# Fitting an antibody to a mixed polar and hydrophobic site on a DUF4258 protein

This site posed a problem of mixed chemistry. An exposed N-terminal segment, an acidic loop and a stretch of hydrophobic side chains lay close together, so an antibody had to cover greasy surface while satisfying the polar groups beside it. The target was a DUF4258 domain-containing protein from Planctomycetota.

Target sequence: MNLHDALIDWDEPDDENSNTGHIAEHGLTPDEVESALFDGDTTFDVSDSSGRPIAFGKTVTGRFIAIVFEVLNIADPLIVRPITAYEVSEPRK

Starting antibody Fv: VH: QVQLQESGAEVMKPGASVKISCKATGYTFRSYSMEWVKQRPGHGLEWIGEINRKSGNTYYNEKFKGKATFTADTSSNTAYMQLSSLTSEDSAVYYCARMSFTNAYWGQGTTLTVSS VL: DIELTQSPATLSVTPGDSVSLSCRASQSISLFFHWYQQKSHESPRLLIKYATSLQSGIPSRFSGSGSGTDFTLSINSVETEDFGMYFCQQFLSRPYTFGGGTKLEIK

Structure prediction before any mutation:
């Protein structure tokens, strides 16, 4: 189960409190975050504290990341907004 | 648009194995996962598991571990499910499906009958 | 495993009636939830995606509501083509699971 065909809602990089800025603080690019969101092996969970969905996936650059996001629109087009993302330890198989 | 074509109905004896195919056409480049679902009359739908055809990773419902095995042939856009050690409990309709947040595409179903 | 419980098991109605079908999850699944219709001898068809969004090509008499654990499919003014089975599905975590179904039948 994946987010294929989603449009990703990114703020302008120079906006204060932008989501692009938040992921950049963790050394991640929008392209890396998108690659993990679109990966077919990416898993999902729900934050107990905020109720937001969380994705856990591997970037095309080989990093394993967590992505907190929102679904802004579900139907034509699917629109997803990353809130933050950061590298985490990949679980052992 | 997206179409999933399954192989034809099968009649099998107990203890045999069967391989069901699912050929995909018209799908998006990002969707590599194929789901497999079992439906027995009066029992609803059971998710068997899935294969990511790009990575080759497989995920099985615990109920079907050892029963079902997923493979894929990317050159022909075809996914396969093999069912082993067949019993009468395996008599069902089997679907392949592509499920996402926004869509679900289903094969036409493959009827498997296991009888003596 | 996340269990989905559908009720009622059977719903007998006359065309023109309005009905509601229930699906309850054993733990919160947020909006990671779909509704399907299945007519006799057909594959399931997606009706409502992500709990509340109407799938393209589905008549507007169908609607979905709820989040978390309690979900409702509503059919306003049932038509003869609507009779059949209805299934709910969670897709938050593996194994993905389906409800036992509700049969909508003519009274």
């Amino acid at each position: 189960m994946n987010l294929h065909d989603a449009l990703i809602d990114w703020d302008e990089p120079d906006d204060e409190n932008s989501n692009t800025g938040h992921i950049a603080e963790h050394g991640l690019t929008p392209d890396e975050v998108e690659s993990a969101l679109f990966d077919g092996d990416t898993t999902f969970d729900v934050s107990d504290s905020s109720g937001r969905p969380i994705a856990f996936g591997k970037t095309v650059t080989g990093r394993f990341i967590a992505i907190v996001f929102e679904v802004l629109n579900i139907a034509d087009p699917l629109i997803v907004r990353p809130i933050t993302a950061y590298e985490v330890s990949e679980p052992r198989k | 648009q997206v179409q999933l074509q399954e192989s034809g109905a099968e009649v099998m004896k107990p203890g045999a194995s069967v391989k069901i195919s699912c050929k995909a056409t018209g799908y998006t480049f990002r969707s590599y996962s194929m789901e497999w679902v079992k439906q027995r009359p009066g029992h609803g739908l059971e998710w068997i598991g899935e294969i990511n055809r790009k990575s080759g990773n497989t995920y099985y419902n615990e109920k079907f571990k050892g029963k079902a095995t997923f493979t894929a042939d990317t050159s022909s856009n075809t996914a396969y499910m093999q069912l082993s050690s067949l019993t009468s409990e395996d008599s069902a309709v089997y679907y392949c499906a592509r499920m996402s947040f926004t869509n679900a595409y289903w094969g036409q179903g493959t009827t498997l009958t296991v009888s003596s | 495993d996340i269990e989905l419980t559908q009720s009622p098991a059977t719903l007998s109605v006359t065309p023109g009636d309005s009905v509601s079908l229930s699906c309850r999850a054993s733990q919160s699944i947020s909006l990671f939830f779909h509704w399907y219709q299945q007519k006799s001898h057909e594959s399931p068809r997606l009706l409502i995606k992500y709990a509340t969004s109407l799938q393209s090509g589905i008549p507007s008499r169908f609607s979905g509501s709820g989040s978390g654990t309690d979900f409702t499919l509503s059919i306003n003014s049932v038509e003869t083509e609507d009779f059949g089975m209805y299934f709910c599905q969670q897709f938050l975590s593996r194994p993905y699971t389906f409800g036992g179904g509700t049969k909508l039948e003519i009274k």

Every structure and every effect on binding here was a computational judgment from a predicted complex, with nothing measured. Antibody residues are marked VH or VL and numbered sequentially along each chain. Each step was built on the running best and compared with it.

## The centre of the site and its flanks

Step 1, VH F101->L, was expected to reduce affinity sharply. In CDR-H3, the phenylalanine had rested against target M1, N2, L3 and F44, linking the N-terminus to a strand. With leucine, the complex could not be placed reliably. Leucine is hydrophobic too, so the ring's breadth and flat shape probably mattered.

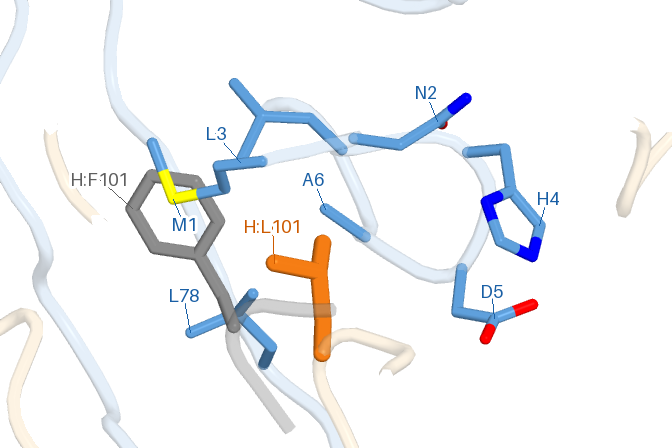
VH F101->L near target M1 to A6 and L78, with the old side chain gray, the new one orange and target residues blue. Dashes in these pictures mark polar contacts in a single prediction; some don't hold up in repeat predictions, and the text doesn't count them.

In step 2, VL F32->M sent computed binding far down. This CDR-L1 ring had lain against target F44 and P53, and the variant had no dependable binding geometry. Aromatic and proline rings pair well with a rigid, flat partner, which flexible methionine may have imitated poorly.

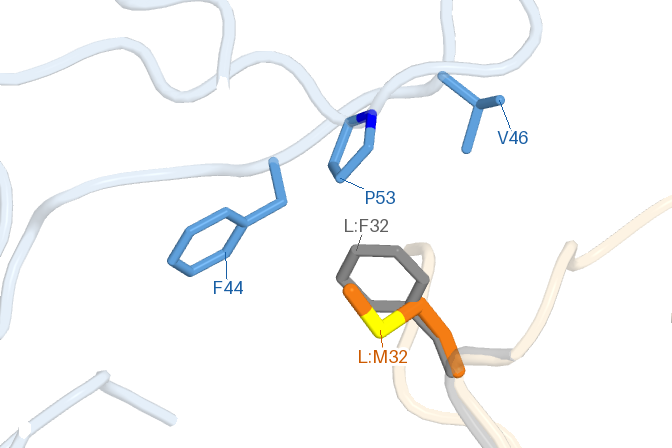
VL F32->M laid onto the earlier design's pose, beside target F44, V46 and P53.

Step 3 tried VH S100->Y, and computed binding fell steeply. The CDR-H3 serine had only grazed target M1, N2 and H4, and no convincing complex emerged with tyrosine. Crowding was a plausible cause, since a lightly contacting residue need not have spare room around it.

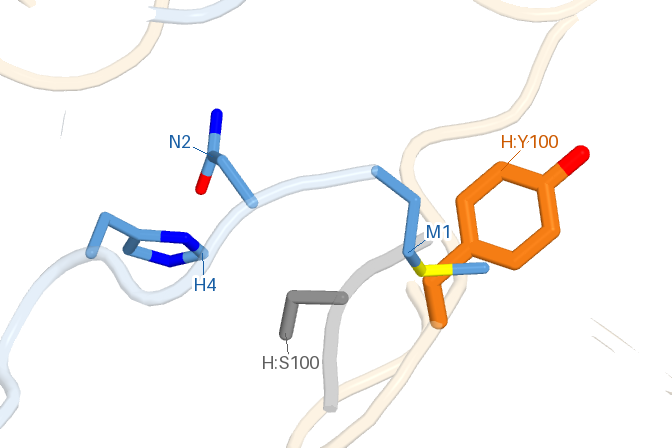
VH S100->Y laid onto the earlier design's pose, near target M1, N2 and H4.

VH Y59->R, in step 4, was expected to reduce affinity greatly. The CDR-H2 tyrosine had hydrogen-bonded to target D41. Arginine could in principle pair with that carboxylate, yet the variant's placement was uncertain. An opposite charge apparently could not substitute for a well-positioned hydroxyl.

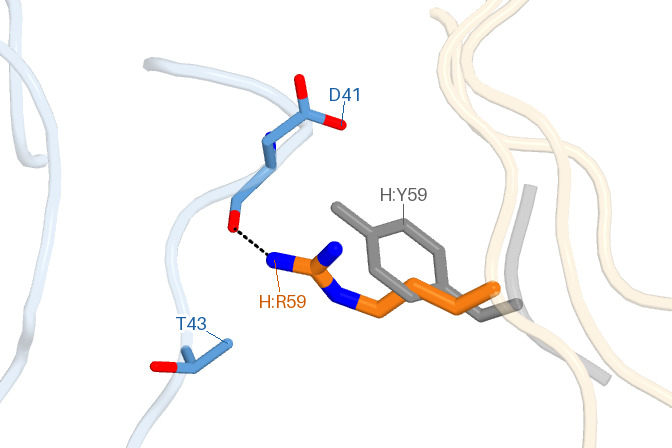
VH Y59->R with target D41 and T43.

## VL at the hydrophobic edge and the N-terminus

Step 5, VL S53->A, was expected to enhance affinity. Both side chains sat against target I74 from CDR-L2, and removing a hydroxyl beside an isoleucine may have lowered the cost of excluding water. Elsewhere, VH R30 lost its contacts with target H4 and F38, so the contacts alone did not explain the gain. This became the running best.

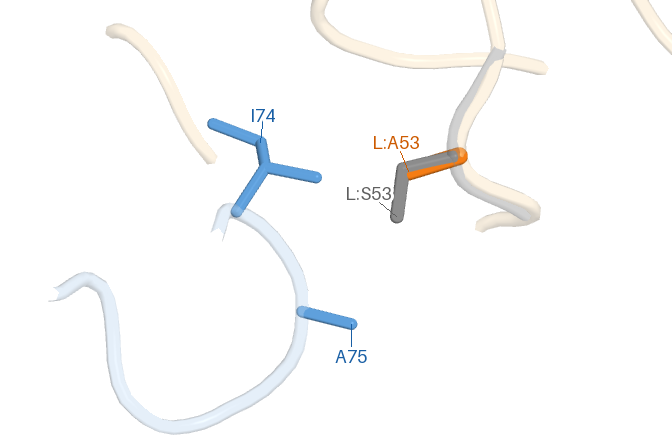
VL S53->A next to target I74 and A75.

With VL Q89->G in step 6, computed binding went down. The CDR-L3 glutamine had just brushed target M1, while glycine made no lasting target contact. M1 also gained contact with VH F101 and lost it with VH M99. Removing the side chain may have loosened the pocket around M1, and glutamine stayed.

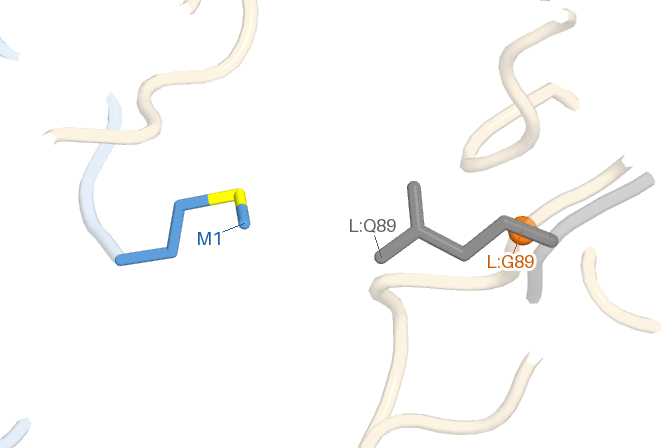
VL Q89->G near target M1.

Step 7 introduced VL Y50->T, which was expected to reduce affinity. The CDR-L2 tyrosine had covered target V71 and I74, whereas threonine reached only I74. The shorter side chain probably left part of this hydrophobic patch exposed, and tyrosine was kept.

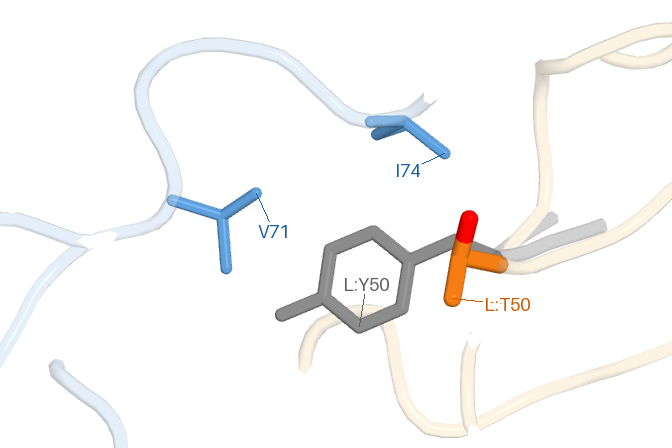
VL Y50->T with target V71 and I74.

## The acidic loop and the neighbouring pockets

In step 8, VH S33->N raised computed binding. The CDR-H1 serine had scarcely reached target G40, but asparagine settled against it and hydrogen-bonded to its backbone. VH E50 also regained a hydrogen bond to the target M1 backbone. Glycine leaves its main chain accessible, and the longer amide seemed well sized to use it. The replacement joined VL A53 in the running best.

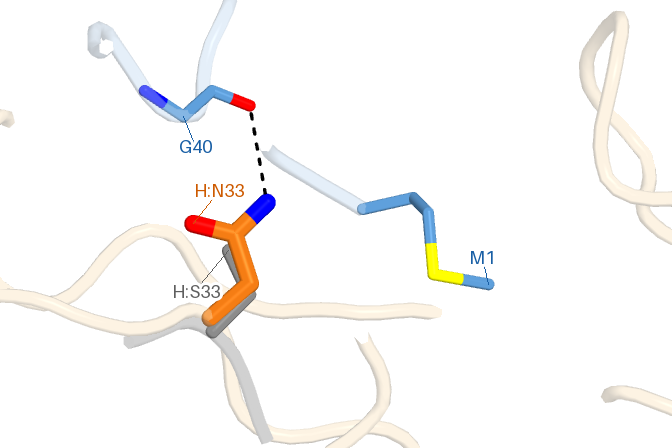
VH S33->N with target M1 and G40.

Step 9, VH E35->K, drove computed binding far down. The glutamate had been in only marginal contact with target M1, and the lysine variant could not be positioned with confidence. Charge reversal near the target's N-terminal amino group may have been repulsive, or it may have disturbed the antibody's own packing. The contacts did not settle which.

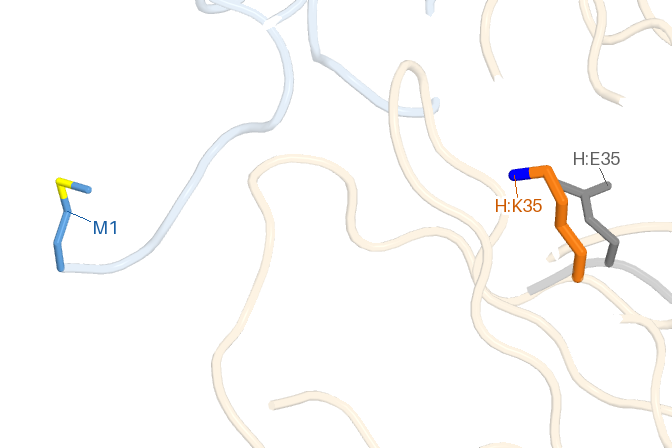
VH E35->K near target M1.

Step 10 repeated VL F32->M on the updated running best, and it was again expected to reduce affinity sharply. This time the geometry could be read: where phenylalanine had pressed against target F44 and P53, methionine merely skimmed them and F69. That supported the idea that the ring filled this surface more closely.

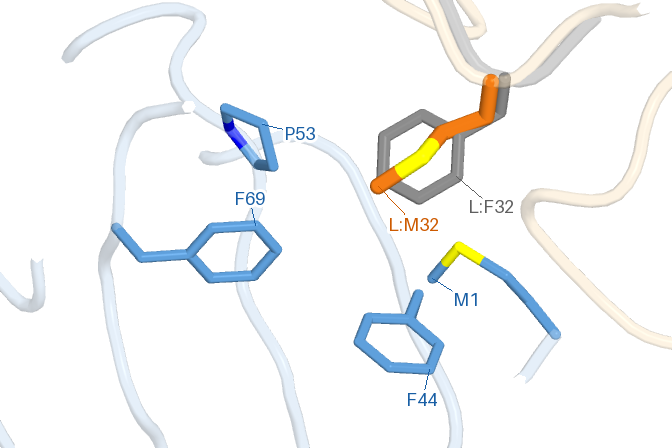
VL F32->M among target M1, F44, P53 and F69.

For VH Y59->K in step 11, computed binding dropped a long way. Tyrosine had both hydrogen-bonded to target D41 and leaned against it, while lysine hardly touched it. New contacts joined VH T102 to target I74, VL R94 to the T42 backbone and VL Y96 to the M1 backbone, but VH E50 lost its bond to M1. Taken with the arginine result, this suggested that a rigidly held hydroxyl served better here than a flexible cation.

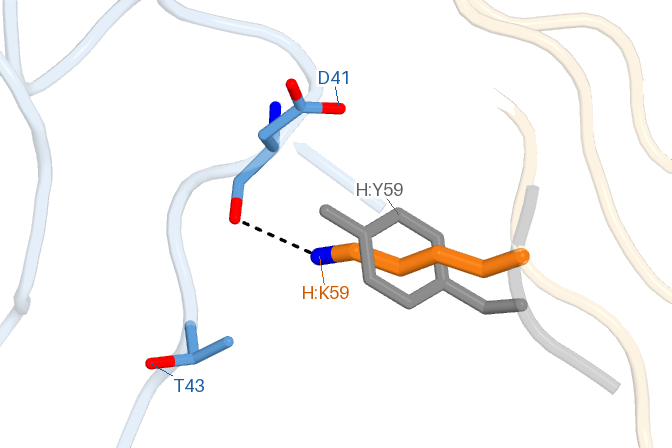
VH Y59->K with target D41 and T43.

Step 12, VL F32->H, was expected to reduce affinity by a large margin. Phenylalanine's fit against target F44 and P53 gave way to an unreliable complex. Histidine kept a ring, though a smaller and more polar one. Alongside methionine, it implied that this position needed both aromatic shape and hydrophobic surface.

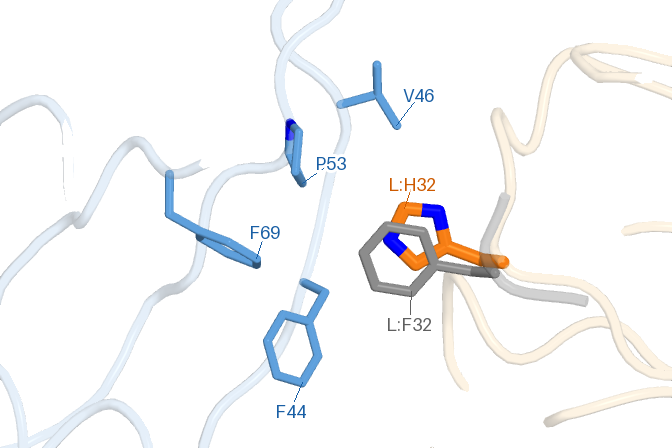
VL F32->H laid onto the earlier design's pose, near target F44, V46, P53 and F69.

VH S55->K, in step 13, left computed binding essentially unchanged. The CDR-H2 serine's hydrogen bond to target D41 was exchanged for lysine contact and a salt bridge with D39, and VH N52 also picked up a hydrogen bond to D39. The gains and the loss may have cancelled, since exposed salt bridges often add little. The running best kept serine.

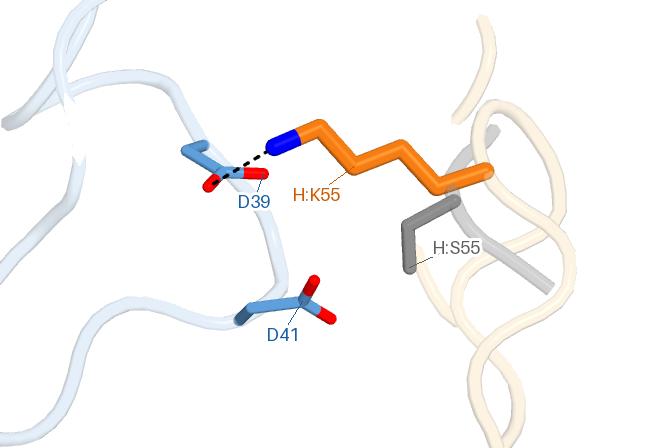
VH S55->K beside target D39 and D41.

Step 14 made VL R94->S, and computed binding went down. The CDR-L3 arginine had hydrogen-bonded to the target G40 backbone, while serine had no consistent contact. VH T102 also lost a hydrogen bond to target D5. Arginine's reach, and perhaps its charge near the acidic loop, seemed useful, and it was retained.

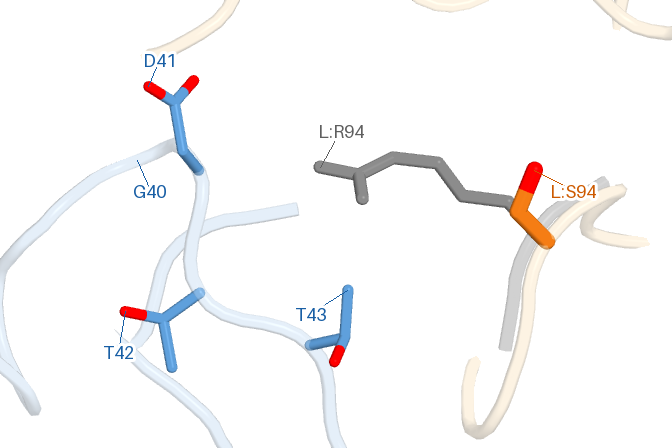
VL R94->S with target G40, D41, T42 and T43.

## The rims at target H4 and V46

Step 15, VH S31->N, was expected to enhance affinity. The CDR-H1 serine had simply rested against target H4. Asparagine kept that contact and hydrogen-bonded to H4, while its backbone bonded to target N2. Further away, VH N52 gained a hydrogen bond to target D39 and framework VL K49 met A75, although VH E50 lost its bond to M1. An amide can donate or accept hydrogen bonds, which probably suited the histidine. This became the running best.

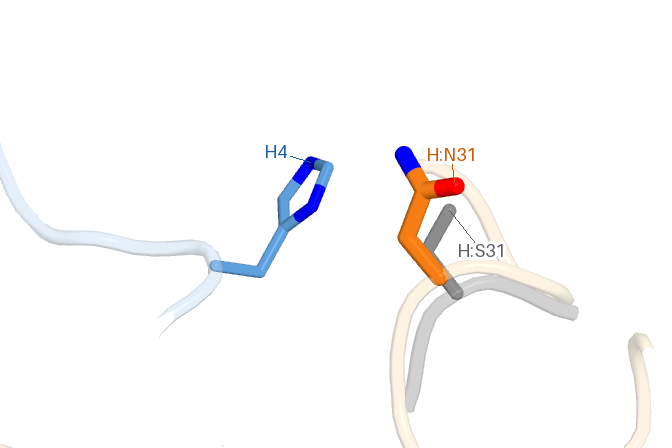
VH S31->N beside target H4.

In step 16, VL S30->N was expected to leave affinity about the same. The CDR-L1 serine had made only glancing contact with target V46. Asparagine fitted against V46 and hydrogen-bonded to the G51 backbone, but these contacts brought no clear benefit, perhaps because they only replaced interactions with water. Serine stayed.

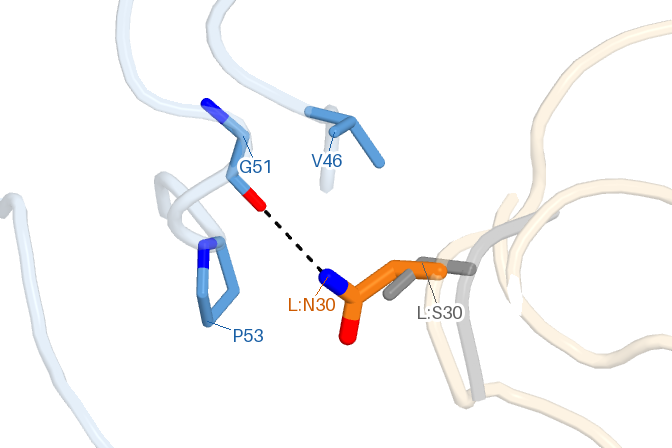
VL S30->N with target V46, G51 and P53.

## The assembled interface

The best design overall carried VL S53->A / VH S33->N / VH S31->N. Its computed binding was far above that of the starting antibody, and its interface was predicted with confidence.

Final sequences: VH: QVQLQESGAEVMKPGASVKISCKATGYTFRNYNMEWVKQRPGHGLEWIGEINRKSGNTYYNEKFKGKATFTADTSSNTAYMQLSSLTSEDSAVYYCARMSFTNAYWGQGTTLTVSS VL: DIELTQSPATLSVTPGDSVSLSCRASQSISLFFHWYQQKSHESPRLLIKYATALQSGIPSRFSGSGSGTDFTLSINSVETEDFGMYFCQQFLSRPYTFGGGTKLEIK

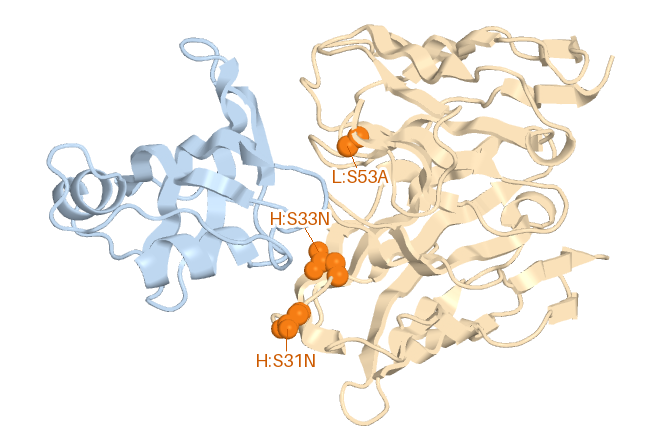
The whole final complex, with the target pale blue, the antibody pale orange and side chains that differ from the start as orange spheres.

## What this target wanted from a binder

On the hydrophobic surface, the predictions favored broad aromatic side chains: VH F101 against target L3 and F44, VL F32 against F44 and P53, and VL Y50 across V71 and I74. Beside target I74, alanine was preferred to serine at VL position 53. VH M99, VL F91 and VL Y96 surrounded target M1, and VL L92 covered F44 to V46, although none of these was varied.

On the polar surface, the predictions favored well-placed hydrogen-bonding groups. VH N31 met target N2 and H4, VH N33 and VL R94 held the G40 backbone, and VH Y59 engaged D41 together with VH N52, S55 and N57.

The predictions argued against smaller or more flexible substitutes for the aromatic residues, and against a cation at VH position 59 merely because an aspartate lay nearby. Light contact was no licence for drastic change either: near target M1, enlarging VH S100, reversing the charge of VH E35 and stripping VL Q89 to glycine all lowered computed binding. At the rim, an extra salt bridge or hydrogen bond did not guarantee a predicted gain.